A tyrosine on a loop of the target, a putative 3-methyladenine DNA glycosylase, offered its aromatic ring to a helical minibinder of 63 residues. Every structure and outcome described here came from computer prediction, not from an experiment.

Target sequence: MTLPALLERSVVAVARGLVGWSLDHQGCGGVIVETEAYHDSEPACHAYVGCTARTRTLFLAPGVAYVYRSYGIHALLNVVVEAPGVGAAVLIRALEPLRGIDRMRERRGVYAVERLCAGPGRLTQALGVGLELNDSSLLEGPIALRPPALNTPKPSIVATPRVGITKATELPWRFCALGSRFVSAPRPAGEPAREALAARRGPARAANAAGGSAAAGGGSATTTGGSAAAGGGSASTGGGSATTTGGCAAAGS

Starting binder: MTKAEELAAKLKAFSPEELEDFLKVLKAALNDLSGDGLTDEEILQIASQIIKEVRETFAEQNQ

In silico complex, binder last:
Amino acid sequence: MTLPALLERSVVAVARGLVGWSLDHQGCGGVIVETEAYHDSEPACHAYVGCTARTRTLFLAPGVAYVYRSYGIHALLNVVVEAPGVGAAVLIRALEPLRGIDRMRERRGVYAVERLCAGPGRLTQALGVGLELNDSSLLEGPIALRPPALNTPKPSIVATPRVGITKATELPWRFCALGSRFVSAPRPAGEPAREALAARRGPARAANAAGGSAAAGGGSATTTGGSAAAGGGSASTGGGSATTTGGCAAAGS
Amino acid sequence: MTKAEELAAKLKAFSPEELEDFLKVLKAALNDLSGDGLTDEEILQIASQIIKEVRETFAEQNQ
């Protein structure tokens, strides 16, 4: 599937579908292992309240990068998806680092590869992605989104509730590569991998698997609905630099 | 009044439910950044913004 064709799908399908894709900037990058979907039709999304000067980018054509400052501290990278005029984006939450690791270590001030990109503010720091890349095209760069190599096994994906939000908390719109040690905390709910018993206890097993999401192990990310939310839930301010910003770009400014 | 003192006063006014949401969101925010070593000032900035978001969320739920 081509990048343009993927990005025009529903935000839930895109968020799930981007897990396993590569993300790169200036020679640093790796494999996407965790995403979150946000849509202007759900009350946890800051764009739910409409298009503002700060949210306008979210309403642009699919393939635009939306980069904003979370808590006044860290840049967060979102990929605008769906048709122009729909406030929908995928937050990139974690990567498995593969390229430019020494530079990422220098930027991050940590050595362990597991700590380089296991969080949305961590990965942008590691990749050198700043606010100047807001409104840039992911179709042509400078940030590159690339499909996995042909014949790469598809990751098993678990859907969980999104992290750090206070509304629509039951929507399983966070998508993680199952078993990846590069997923940010908290890792998908369920029994520890050693026990692998989240699926082995009868009703409790099913409940524990569902505790990671209603679609735990089922990959039903395409059935998760709801309103788009501010990423991180704490940014319900209509136009803050936090993760909750959406936009009405299709309507102009 | 220091930022920490202002924060403490605002947290004292929270219900148990608001405090639970605050702690959940704060934990998520700190996990996103824990590898860099945040300064006390940065942590207070994060906490102050989260207090605003939790308060606004509960005000909307009471509409």

That tyrosine, Tyr71, met the binder's Ala29, Ile46, Gln49 and Ile50. The site also included Ile73 and His74 on a strand, the helical Arg108, Arg115 and Arg122, and a loop carrying Thr166 and Lys167. Below, residues numbered above 63 are the target's and the rest are the binder's. Each step was compared with the reference, the best design up to that point.

## Step 1: G35A and E53D

Following G35A and E53D, the binder was predicted to bind about as tightly as the reference, the starting design. Loop residue Gly35 had grazed the target's arginines, whereas alanine made no lasting contact. In helix 3, Asp53 left Ala235 and only brushed Thr166. The binder shifted, losing hydrogen bonds to Arg122 and the Asp36 salt bridge to Arg108 at no apparent net cost. Neither replacement was kept.

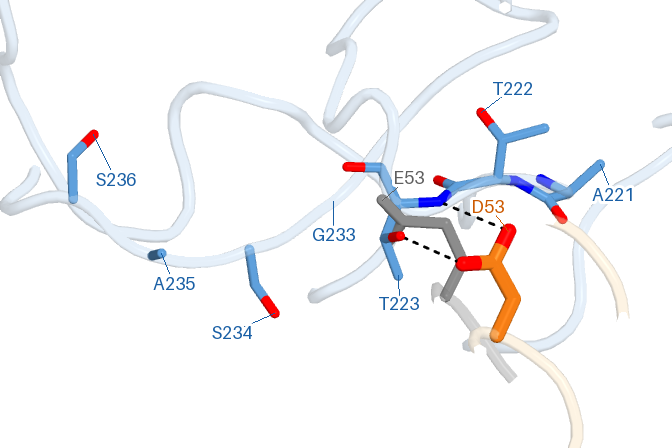
E53D near the target's Ser234, Ala235 and Ser236, with the old side chain gray, the new one orange and target residues blue. These views use one predicted model apiece and draw its polar contacts as dashes; the text counts only contacts that most of the models share.

## Step 2: D21S and T57R

According to the model, D21S with T57R likely had no effect on binding. In helix 2, serine gave up the faint contact of Asp21 with Thr166. In helix 3, Arg57 rested against Thr166 instead of hydrogen bonding to it, and elsewhere Ser34 lost its bond to Arg122. The reference stood.

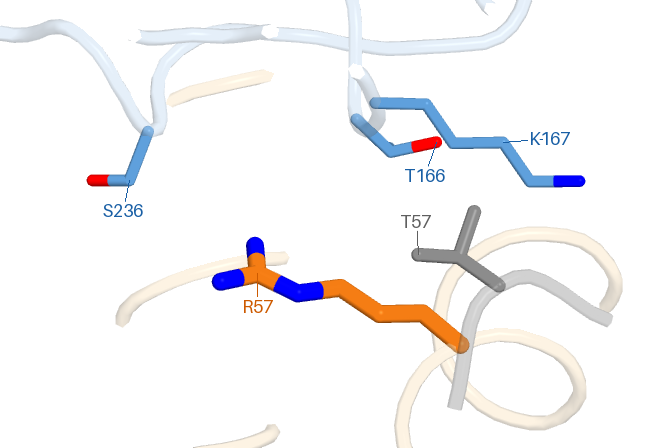
T57R beside the target's Thr166 and Lys167.

## Step 3: S34D and E53D

Introduced together, S34D and E53D were a predicted improvement for binding. Loop residue Ser34 had hydrogen bonded to Arg122. Aspartate lay against Arg108 and Arg122 and formed salt bridges with Arg108 and Arg115, while Asp53 had no stable partner. Nearby, Asp36 switched from Arg108 to Arg115, and Asp32 traded a backbone bond with Arg122 for one with Gly121. A carboxylate among arginines was the plausible source of the gain, though this step did not isolate it. Both replacements entered the reference.

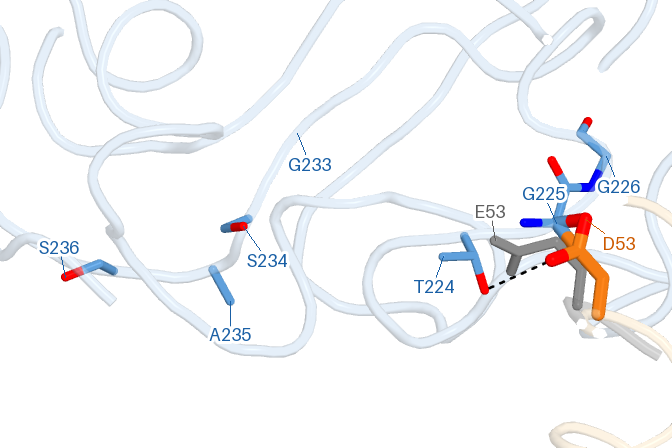
E53D near the target's Gly233, Ser234 and Ala235.

## Step 4: A29M and D34E

In the variant with A29M and D34E, the computed interaction was weakened. Met29 in helix 2 touched Tyr71, as alanine had. The longer Glu34 paired with Arg115 and Arg122 but lost Arg108. Asp32 turned from Arg93 toward His74, and Asp36 lost Arg115. Either added bulk at 29 or extra reach at 34 could have been responsible, and both were dropped.

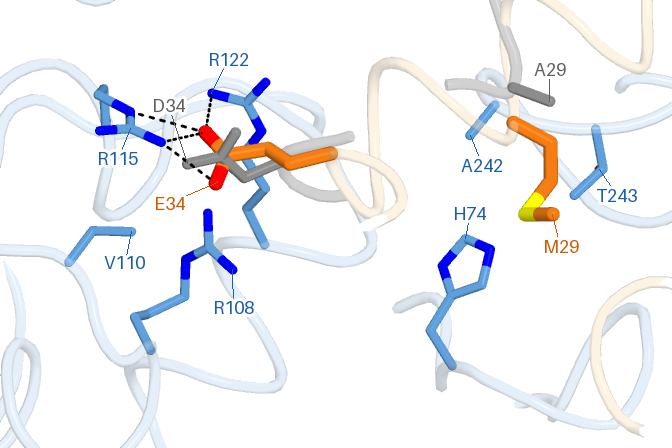
D34E and A29M with the target's His74, Arg108, Arg115 and Arg122.

## Step 5: Q45S

Compared with the reference, the binder carrying Q45S showed a loss of predicted affinity. Gln45 had reached from helix 3 to hydrogen bond with the backbone of Tyr71. Serine, probably too short to span that gap, held no contact. Glutamine stayed.

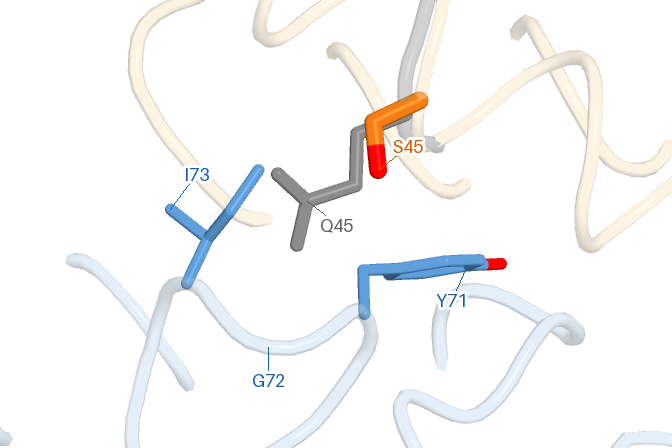
Q45S facing the target's Tyr71, Gly72 and Ile73.

## Step 6: D34M

Relative to the reference, D34M was expected to bind worse. Uncharged methionine only skimmed Arg108 and Arg122, and the salt bridges of Asp34 disappeared. This lone replacement supported the idea that the arginine cluster favored a negative charge here. Asp34 was retained.

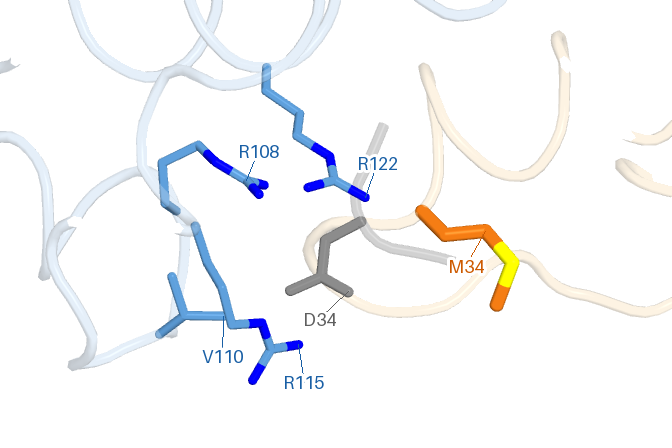
D34M among the target's Arg108, Arg115 and Arg122.

## Step 7: D21L

Following D21L, the binder was predicted to bind more tightly. Aspartate had hardly reached Thr166, but leucine settled against it. Threonine has a methyl group that a nonpolar side chain can cover, which may explain why leucine helped while the small, polar serine of step 2 showed no benefit. Leu21 joined the reference.

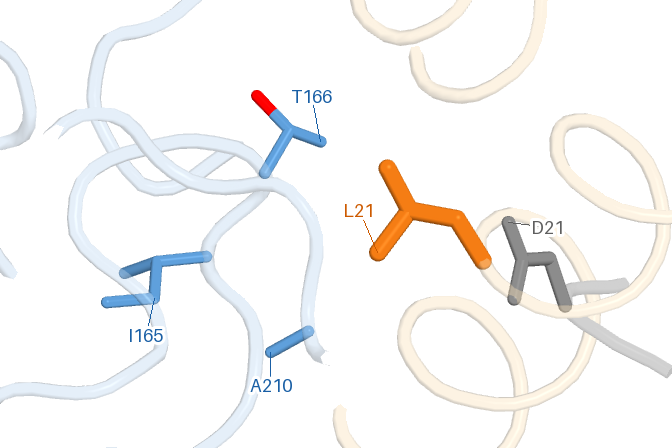
D21L next to the target's Ile165 and Thr166.

## Step 8: L33F and Q49E

By the model's account, L33F with Q49E likely left binding unchanged. At the end of helix 2, Leu33 had touched His74, and phenylalanine added Tyr71 and Gly121. Glu49 in helix 3 leaned on Tyr71 as glutamine had. Lys167 exchanged its salt bridge with Glu60 for a hydrogen bond with Thr57. The broader contact brought no net gain, and the pair was set aside.

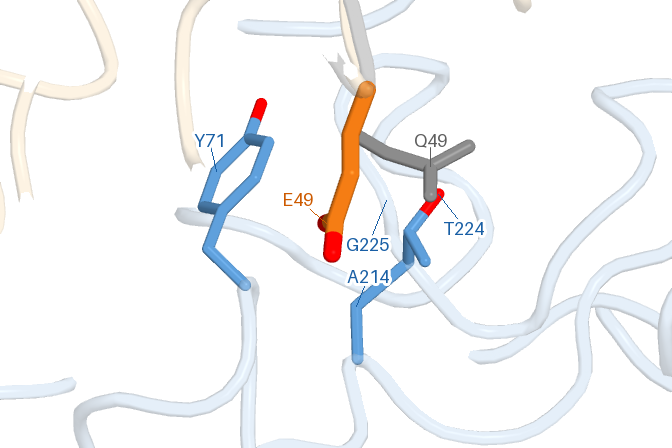
Q49E near the target's Tyr71, with the old binder laid onto the new pose.

## Step 9: L19K, L33F and D36M

Introduced into the reference, L19K, L33F and D36M improved predicted binding. Position 19 in helix 2 had no regular contact before or after. Phe33 spread across Tyr71, Ile73 and His74, an aromatic and nonpolar patch suited to a ring. In the loop, Met36 gave up the salt bridge to Arg115 and lay against Gln125, while Asp32 left Arg93 to hydrogen bond with His74. This step could not divide the credit, and all three replacements were carried forward.

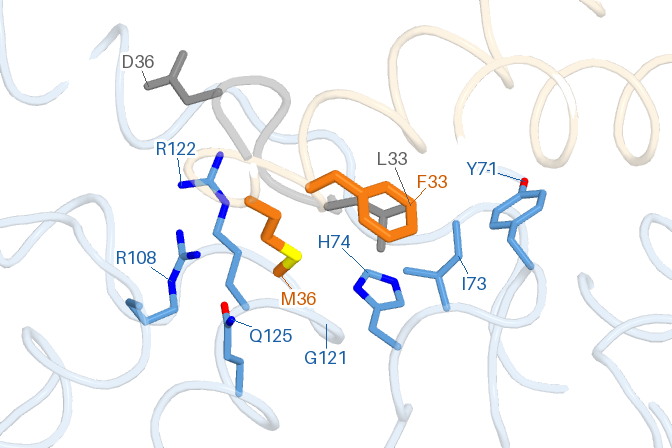
L33F and D36M with the target's Tyr71, Ile73, His74 and Gln125.

## Step 10: Q49I and E60M

With Q49I and E60M, the modelled interaction was preserved. Ile49 kept the contact with Tyr71. Late in helix 3, Met60 replaced a salt bridge to Lys167 with nonpolar contact, and Thr57 gained a hydrogen bond to that lysine, perhaps compensating. The reference was unchanged.

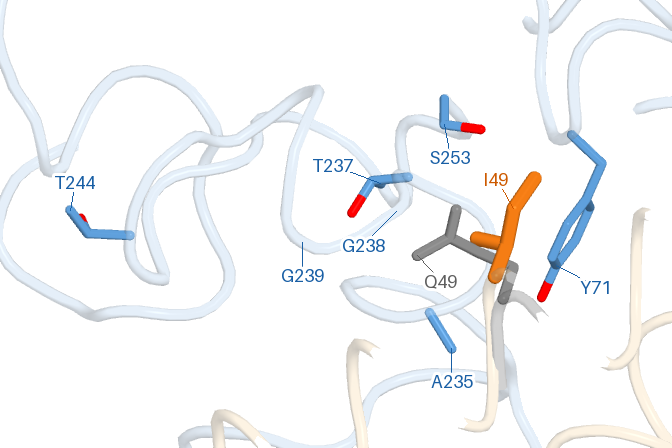
Q49I near the target's Tyr71, Ala235 and Thr237.

## Step 11: L7N

Against the reference, the binder carrying L7N showed no change in predicted affinity. Position 7 lay in helix 1, and neither leucine nor asparagine engaged the target. Leucine remained.

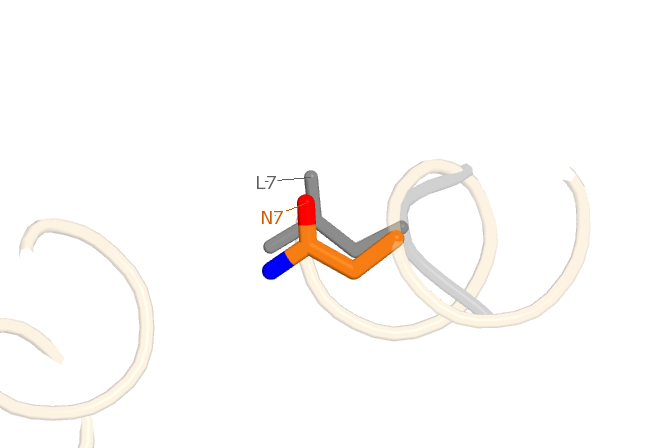
L7N, with the old binder laid onto the new pose and no target residue close enough to draw.

## Step 12: M36L and Q49N

Relative to the reference, M36L with Q49N probably bound worse in the model. Leu36 touched His74 instead of Gln125, while Asn49 stayed on Tyr71. Asp32 now held His74 only through a backbone hydrogen bond, and Gln45 lost its bond to Tyr71. Branched leucine may have disturbed the loop, but the shorter residue at 49 could equally have contributed. Both were discarded.

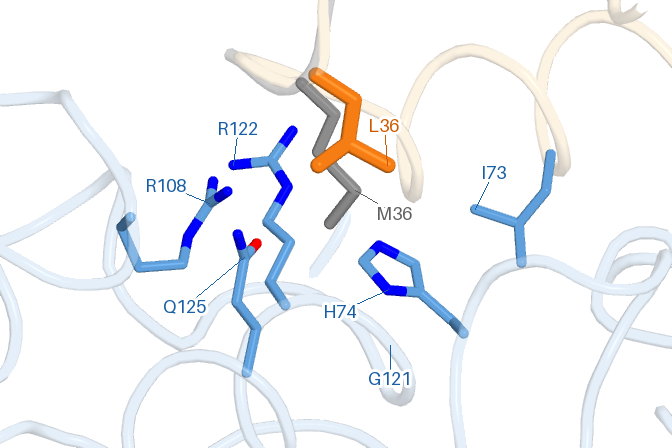
M36L near the target's His74, Arg122 and Gln125.

## Step 13: L7N, S15T and E42Q

Following L7N, S15T and E42Q, the binder was expected to bind as tightly as the reference. Position 7 and loop position 15 remained without target partners. Gln42 in helix 3 rested on Ile73 as glutamate had, suggesting that this contact did not need a charge. Leu38 also reached Ile73. None of the replacements was adopted.

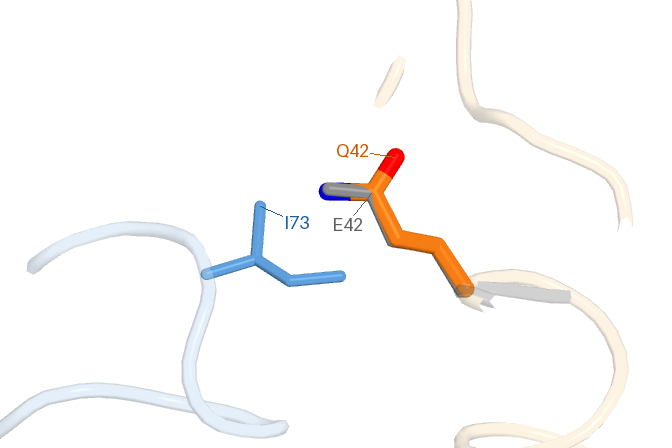
E42Q beside the target's Ile73, with the old binder laid onto the new pose.

## Step 14: M36D

From what the model said, M36D likely diminished binding. The restored aspartate lost Gln125 without recovering a salt bridge. Asp32 lost its hold on His74, and Asp34 its backbone bond to Arg108. This reversal isolated a benefit of methionine in the current design, perhaps from positioning its neighbors as well as from its own contact. Met36 stayed.

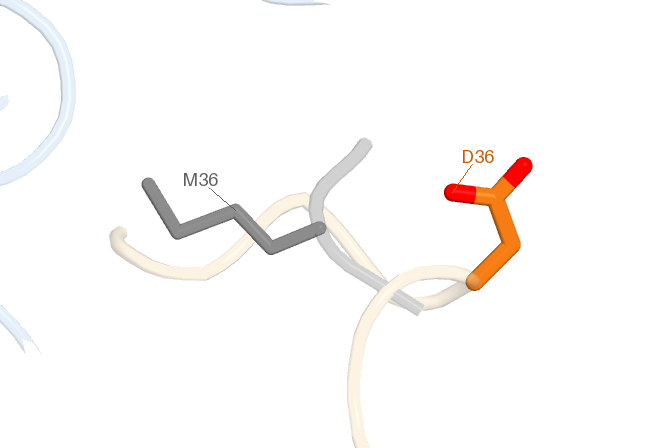
M36D, with the old binder laid onto the new pose and no target residue near enough to draw.

## Step 15: E42Q and E60M

Introduced together, E42Q and E60M were computed to be neutral for binding. Gln42 stayed on Ile73, and Met60 again lay along Lys167, so neither acid appeared essential. Ala28 picked up Gly212 in the target's glycine-rich, probably flexible tail. The reference held.

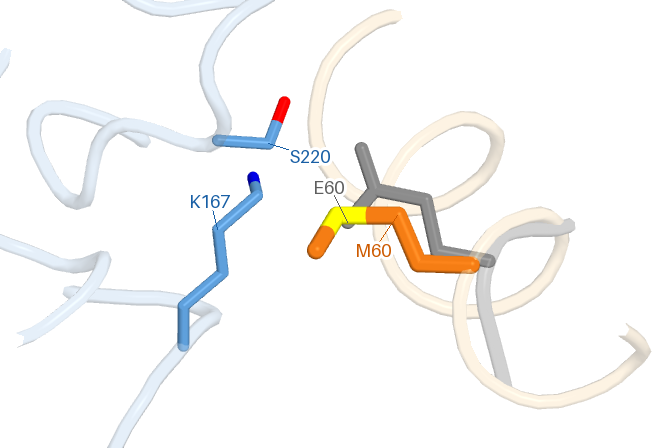
E60M near the target's Lys167, with the old binder laid onto the new pose.

## Step 16: E42Q and Q49I

In the variant with E42Q and Q49I, the predicted interaction was maintained. The contacts with Ile73 and Tyr71 persisted, and Ile49 also met Thr237 in the tail, to no evident advantage. Neither replacement was kept.

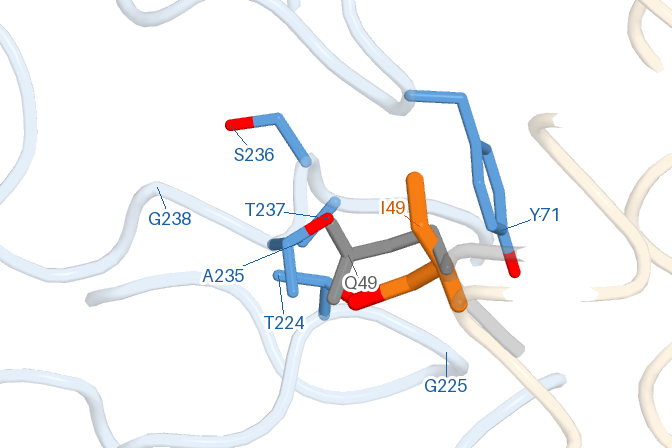
Q49I near the target's Tyr71 and Thr237.

## Step 17: Q49I

In comparison to the reference, Q49I alone showed no change in computed affinity. Isoleucine touched Tyr71 just as glutamine had, suggesting that either could supply the carbon surface to meet the ring. Gln49 remained.

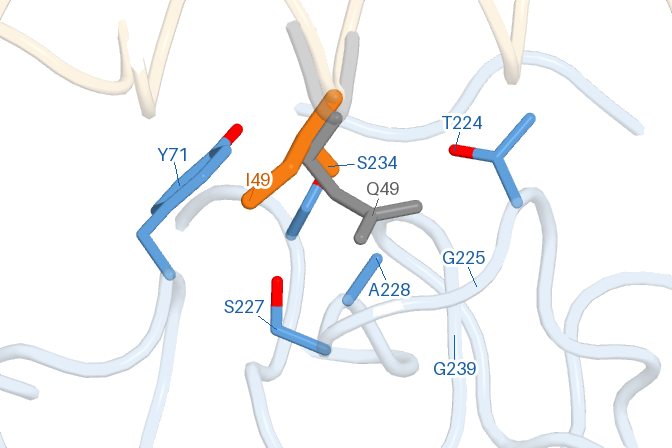
Q49I alongside the target's Tyr71.

## The resulting design

The best design came from step 9 and carried L19K, D21L, L33F, S34D, D36M and E53D. It was predicted to bind far better than the start, with a confidently modelled interface.

Final binder: MTKAEELAAKLKAFSPEEKELFLKVLKAALNDFDGMGLTDEEILQIASQIIKDVRETFAEQNQ

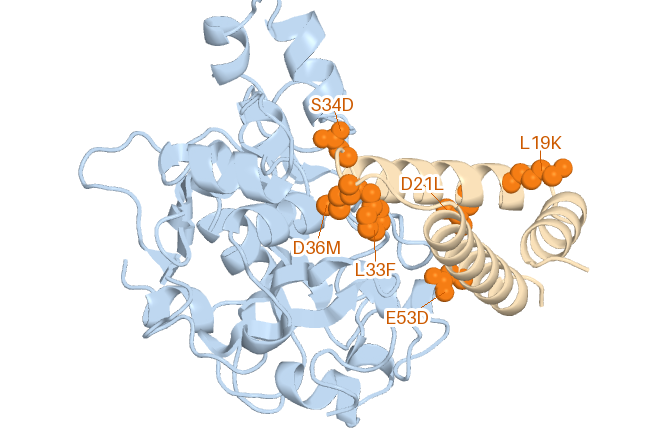
The whole final complex, with the target pale blue, the binder pale orange and side chains that differ from the start as orange spheres.

## What the target wanted

The predictions favored a short acid at binder position 34 facing Arg108, Arg115 and Arg122, methionine at 36 against Gln125, and leucine at 21 on Thr166. They also favored glutamine at 45, long enough to reach the backbone of Tyr71. Ala29, Phe33, Ile46 and Ile50 surrounded that tyrosine, and Asp32 bonded to His74 and the backbone of Gly121 and Arg122, although their individual contributions were not isolated.

Positions 42, 49 and 60 touched the target but tolerated glutamine, isoleucine and methionine, respectively. The predictions argued against methionine at 34, serine at 45, and a return to aspartate at 21 or 36, so an extra acid near the arginines was not automatically useful. The pairs A29M with D34E and M36L with Q49N were also best avoided, though neither loss could be pinned on a single replacement.